A tryptophan sits among helices on the surface of the target, a phosphoserine phosphatase from Bacillota. A 66-residue minibinder lays two helices, joined by a loop, across this patch. All structures and binding effects described here come from prediction, not measurement.

Target sequence: MNVFDFDNTIYDGETLIDFALHYVKTDPKIWKYVPKLLVICFKDAFHLFTVEEAIEAYASFLEGYFIHIKTLDEDVVKFWDKNEKKIKPWYNEVRRDDDIVVSGSTDFLLDEIMKRIGIKNYVGSSIDKKTGKFKRLCFLENKVKIFNELYPGAHIDNFYTDSMNDKAMMDISDHVFLVNGNKIEQIK

Starting binder sequence: MKKEIKERFMRIIEMLEGIEEYMRKVMALGRPPTEEEIRELEEMIERFFEAIAELKEKIREAEKAQ

Here is the predicted structure of the unmutated complex.
């Protein structure tokens, strides 16, 4: 089967950044969190995180801001109405019915777009919407742990990612494809 | 190549610091940001991610040359 990251792989950009920017016009409080998100993206891009550091950074943002948004479900729909066009066309050329998406992005963002584009098998980072407490970080070596728990015995033929920091997923995959924009290069 | 990679890495850190300072200055005005201020922020963030993508490509090129 084929496994895909989402941000910068299938989706042109960082979903959580783009979603935060959805609020910059209407809610000044988001401005305090945007630099923190950029630090997270920078550290992620260059493998500068431990899993523990990533949990703390994401939890601080998710619990500090998004848990307080009463219109979150409606905002997610509006966000994807605008940003669905950022799904990369190349994905439709390789997609199969049994594709699996394993993403660091949050389940509340993924649920809507996966429904729209017809991907049935996916997992992201999860929070309890009632408490804002972090349930699961789908990041770094945790991606492999979560993948093996949800898809026991599944074999990864082709893994697509934009980042060399997915090394644990890359190690268990037969072939690895590095995505840069719309250019795809096999690296394993 | 190692010198260029280090210089690009430091430039990305400077871009991040610039974004943080810009956002702090806009917030200190005590009013909602204007359309122009939001557009400028979006452009700064886009350039930040472009610089990251370019550096990742340079690192990969350096690894291929070995």
């Amino acid at each position: 089967m084929n496994v895909f990251d989402f941000d910068n792989t299938i989706y042109d950009g960082e979903t959580l950044i783009d979603f935060a920017l959805h609020y910059v016009k209407t809610d000044p409080k988001i401005w305090k969190y945007v630099p923190k998100l950029l630090v997270i993206c920078f550290k992620d891009a260059f493998h500068l995180f431990t899993v523990e550091e990533a949990i703390e950074a994401y939890a601080s943002f998710l619990e500090g801001y998004f848990i307080h948004i009463k219109t979150l479900d409606e905002d997610v729909v509006k966000f994807w109405d605008k940003n669905e066009k950022k799904i990369k066309p190349w994905y439709n050329e390789v997609r199969r019915d049994d594709d699996i998406v394993v993403s660091g992005s949050t389940d509340f963002l993924l649920d809507e777009i996966m429904k729209r584009i017809g991907i049935k098998n996916y997992v992201g980072s999860s929070i309890d919407k009632k408490t804002g407490k972090f349930k699961r970080l789908c990041f770094l070596e945790n991606k492999v742990k979560i993948f093996n728990e949800l898809y026991p015995g599944a074999h990864i033929d082709n893994f697509y990612t934009d980042s060399m920091n997915d090394k644990a997923m890359m190690d268990i995959s037969d072939h690895v494809f590095l995505v840069n924009g719309n250019k795809i290069e096999q690296i394993k | 190549m190692k010198k260029e990679i280090k210089e690009r890495f430091m430039r990305i850190i400077e871009m991040l610091e610039g974004i943080e300072e810009y956002m702090r200055k806009v917030m200190a005005l005590g009013r909602p940001p204007t359309e122009e201020e939001i557009r400028e922020l979006e452009e700064m963030i886009e350039r930040f991610f472009e610089a990251i993508a370019e550096l990742k490509e340079k690192i990969r090129e350096a690894e291929k040359a070995q």

Each design modifies the working design, meaning the best binder so far, and is compared with it. Substitutions are always in the binder.

The first design combines E35A, I38E and E57N in helix 2. Binder E35 forms a salt bridge with target K25, I38 rests against target V24 and K25, and E57 grazes target N180. Predicted affinity for this variant goes down. N57 gains a hydrogen bond to target N180, but the K25 bridge and V24 contact disappear, as does a bridge from binder R60 to target E185. The losses probably outweigh the gain.

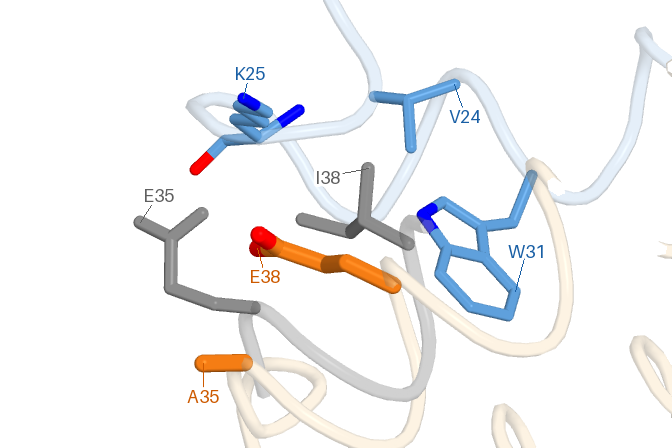
I38E and E35A near target V24, K25 and W31, with old side chains gray, new ones orange and target residues blue. Only one of the repeated predictions is pictured each time, with dashes for its possible hydrogen bonds; a bond that most other predictions lack is treated as absent in the text.

Next come F48Y and F49N in helix 2. Both phenylalanines touch target L38, and F49 also reaches target E14, I17 and C41. Our model suggests that the pair greatly hinders recognition of the target. No reliable binding arrangement emerges, perhaps because polar groups are costly to bury against a largely nonpolar surface.

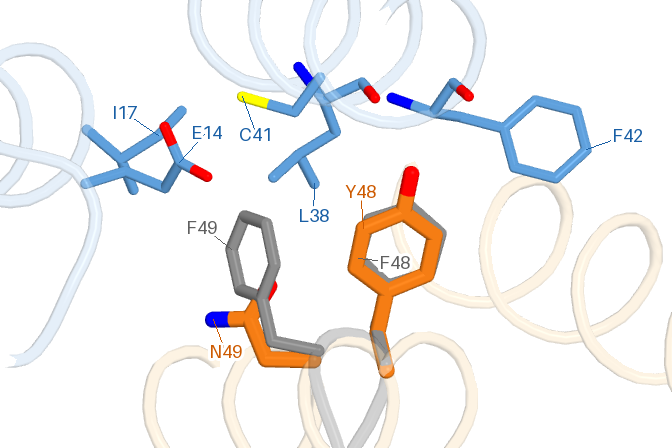
F48Y and F49N, overlaid on the earlier pose, near target I17, L38 and C41.

E20V replaces a helix 1 glutamate lying against target P35. For predicted binding, E20V is detrimental. Valine still touches that proline, so the contacts do not explain the decline.

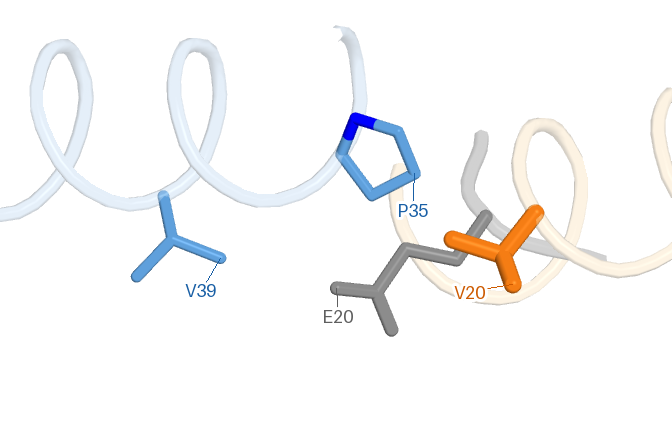
E20V beside target P35 and V39.

In helix 2, binder I52 meets target F42 and F46, while binder K64 pairs with target E185. Consider I52L with K64E, which worsens computed binding. L52 trades target F46 for C41, and E64 puts a negative charge near target E185. Either repacking or repulsion could be responsible.

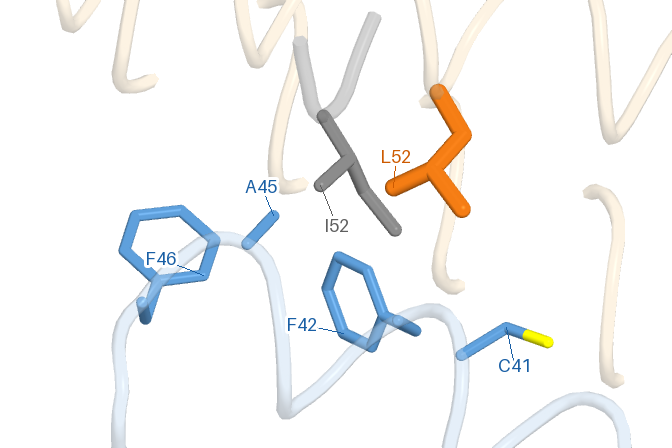
I52L among target C41, F42, A45 and F46.

I13W enlarges a helix 1 residue touching target F42. The variant's predicted grip neither tightens nor loosens appreciably. Tryptophan keeps the same partner, so its extra bulk seems to add little. The starting sequence remains the working design.

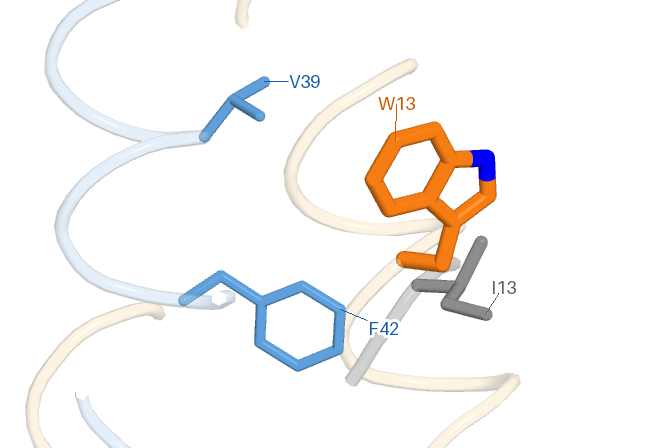
I13W near target V39 and F42.

L41N puts a polar amide in helix 2, where leucine leans on the target's tryptophan, W31. The variant is predicted to bind more tightly than the working design, and replaces it. N41 still touches that tryptophan. Elsewhere, binder I45 exchanges target L38 for V24, binder F48 gains target F42, and binder R60 loses its salt bridge. The benefit may come from this resettling more than from the amide itself.

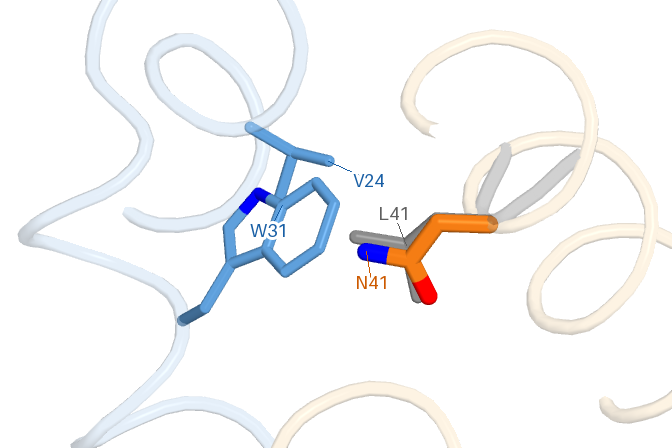
L41N near target V24 and W31, with the old binder overlaid on the new pose.

I52H places an imidazole ring where isoleucine contacts target F42 and F46. Predicted affinity goes down sharply. The binder has no dependable placement, suggesting that a rigid, polar ring suits this spot poorly.

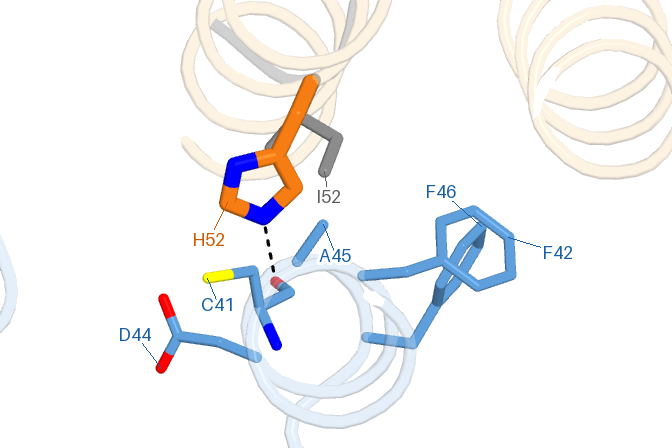
I52H near target C41, F42, A45 and F46.

Another design joins E20D, P32F and the reversion N41L. Binder E20 touches target P35, loop residue P32 has no stable partner, and N41 touches target W31. Our model suggests that the combination strongly hinders recognition. D20 and L41 keep those partners and F32 reaches target T26 and P28, but binder P33 loses target P28, and the packing gained with L41N disappears. Undoing that arrangement may contribute, though no substitution is isolated.

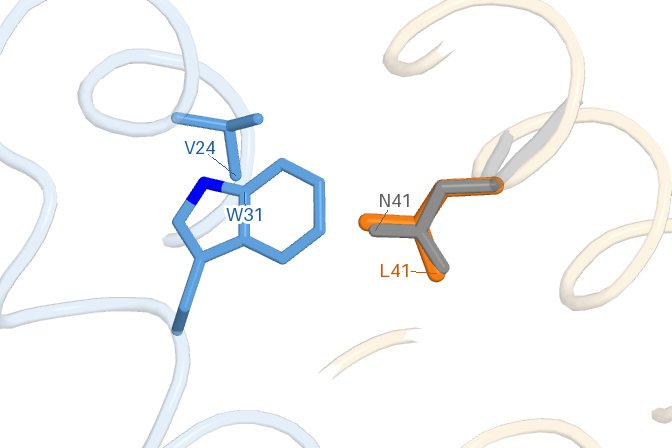
N41L near target V24 and W31, with the old binder superimposed on the new pose.

I52F offers a nonpolar ring in place of the isoleucine against target F42 and F46. For modelled binding, it is highly detrimental. F52 touches target C41, F42 and A45 but not F46, and binder I13 loses target F42. Since hydrophobic character is preserved, shape is the likelier problem.

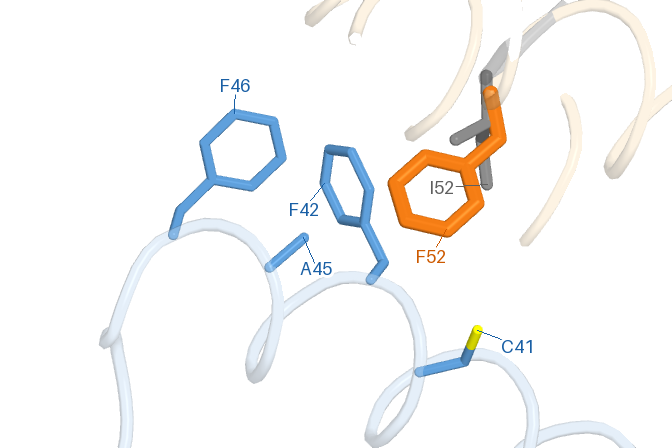
I52F among target C41, F42, A45 and F46.

Binder L16, midway along helix 1, nestles against target L38 and V39. Consider L16P, which is expected to worsen binding severely. No convincing complex forms. Proline lacks the backbone hydrogen that helical hydrogen bonding needs, so it probably distorts the helix as well as removing leucine's packing.

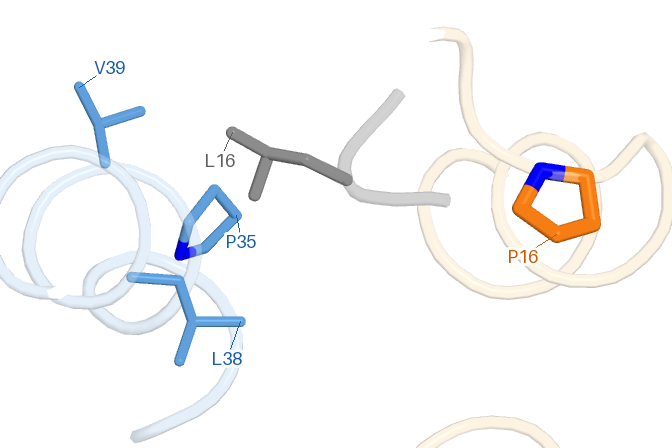
L16P, overlaid on the earlier pose, near target P35, L38 and V39.

M23W and V26I in helix 1, with P33W in the loop, enlarge three residues surrounding target W31. M23 also touches target V34 and P35, and P33 touches target P28. The variant's predicted grip loosens greatly. Its position on the target is uncertain, and crowding around the target tryptophan is a plausible cause.

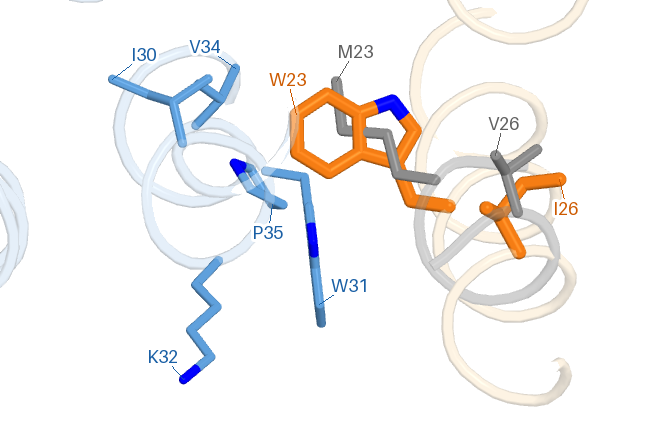
M23W and V26I near target W31, K32, V34 and P35.

I12W changes another helix 1 neighbor of target F42. The modelled complex holds together far less tightly than that of the working design. No trustworthy pose is found, so position 12 may have less room than position 13, which accepts tryptophan.

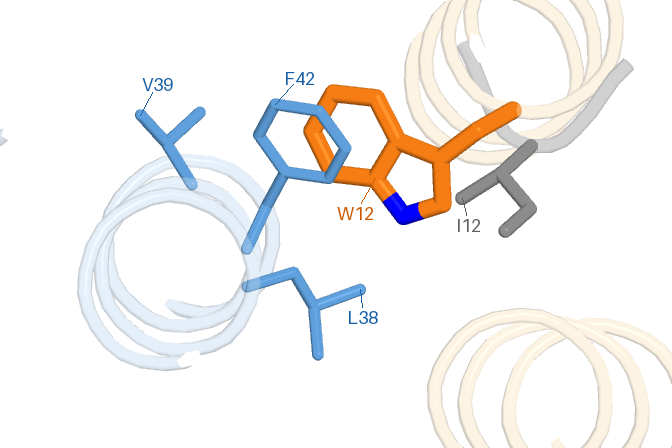
I12W near target L38, V39 and F42.

I45F alters a helix 2 residue now resting on target V24. Predicted affinity falls steeply. The new contacts cannot be assigned with confidence, but the ring may be too large to fit between the helices. L41N is still the only substitution retained.

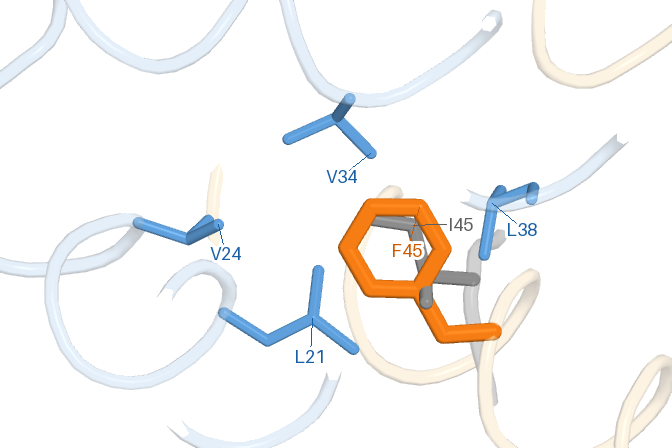
I45F among target L21, V24, V34 and L38.

E20D, M23A and I52K come together next. Binder E20 touches target P35, M23 spans target W31, V34 and P35, and I52 meets target F42 and F46. Our model suggests that the trio enhances recognition, and all three enter the working design. D20 keeps its partner, A23 retains only target W31, and K52 adds target A45, while binder I45 gains target V34 and L38. Alanine may make room, and lysine's flexible chain may fit where rings do not, but their contributions cannot be separated.

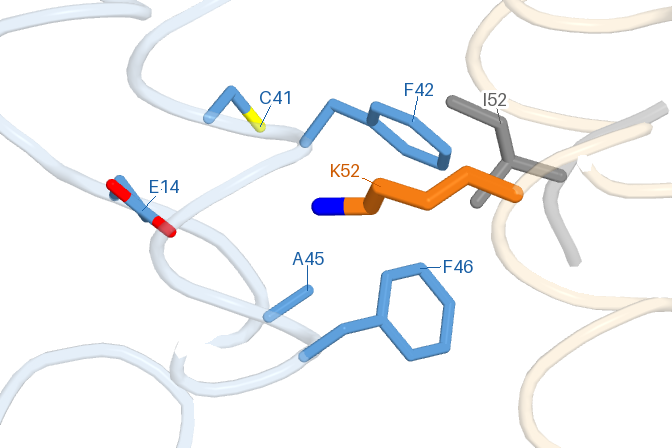
I52K near target E14, F42, A45 and F46.

P32F and N41L now return in this background, where P32 lacks a lasting contact and N41 touches target W31. For predicted binding, the pair is beneficial, and it is carried forward. F32 meets target P28, L41 stays on target W31, and binder K56 and R60 gain salt bridges to target D162 and E185, respectively. This design differs from the unfavorable E20D, P32F and N41L variant only by M23A and I52K, so the pair's effect appears to depend on its surroundings.

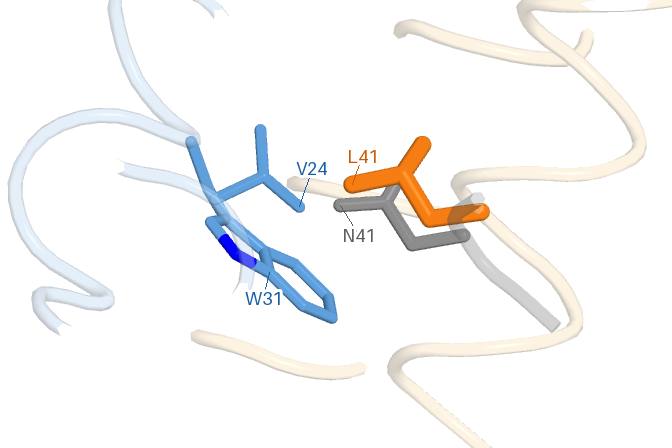
N41L beside target V24 and W31.

Binder M27 touches target W31 and K32, and binder P33 touches target P28 and W31. Binder K52 now bridges to target E14 while lying along target C41, A45 and F46. Consider M27Q, P33M and K52Y, which together worsen computed binding greatly. No well-defined complex results. Tyrosine cannot supply the salt bridge and again puts a ring at position 52, although disruption around target W31 could also matter.

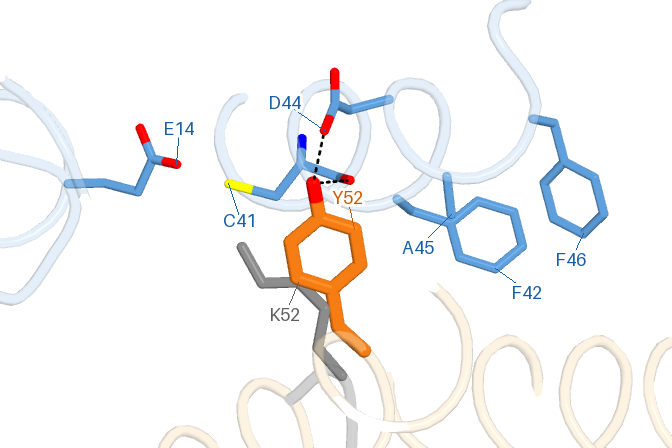
K52Y near target E14, C41, A45 and F46.

The best design overall carries E20D, M23A, P32F and I52K, with position 41 back to leucine. It is predicted to bind far better than the start, with a confidently modelled interface.

Final binder sequence: MKKEIKERFMRIIEMLEGIDEYARKVMALGRFPTEEEIRELEEMIERFFEAKAELKEKIREAEKAQ

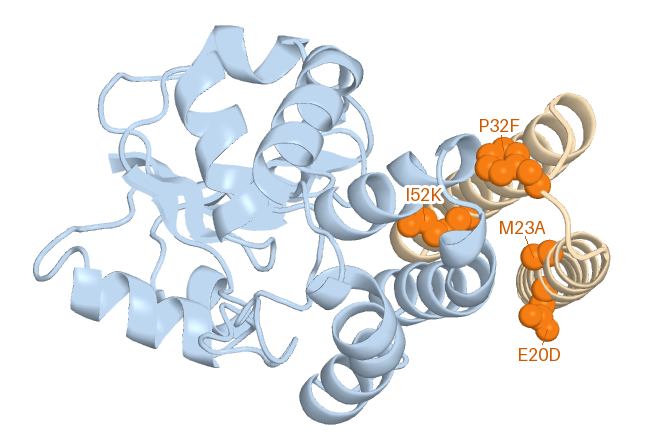
The whole final complex, with the target pale blue, the binder pale orange and side chains that differ from the start as orange spheres.

For this target, the predictions favor a closely fitted nonpolar core. Binder F9, I12, L16, I19, I45, F48 and F49 cover the surface around target L38 and F42, while binder L55 and I59 cover target F46. Target W31 is enclosed by binder A23, V26, M27, P33, I38 and L41, though asparagine can also serve at 41. A ring at binder position 32 is favored only in the design containing A23 and K52.

Around this core, the predictions favor an acidic residue at binder position 20, a flexible lysine at 52 near target E14, and positive side chains at 56, 60 and 64 facing target D162 and E185. They argue against rings at 12, 45 and 52 and proline at 16. Less directly, because those substitutions come in groups, they also discourage polar replacements at 48 and 49 and added bulk around target W31.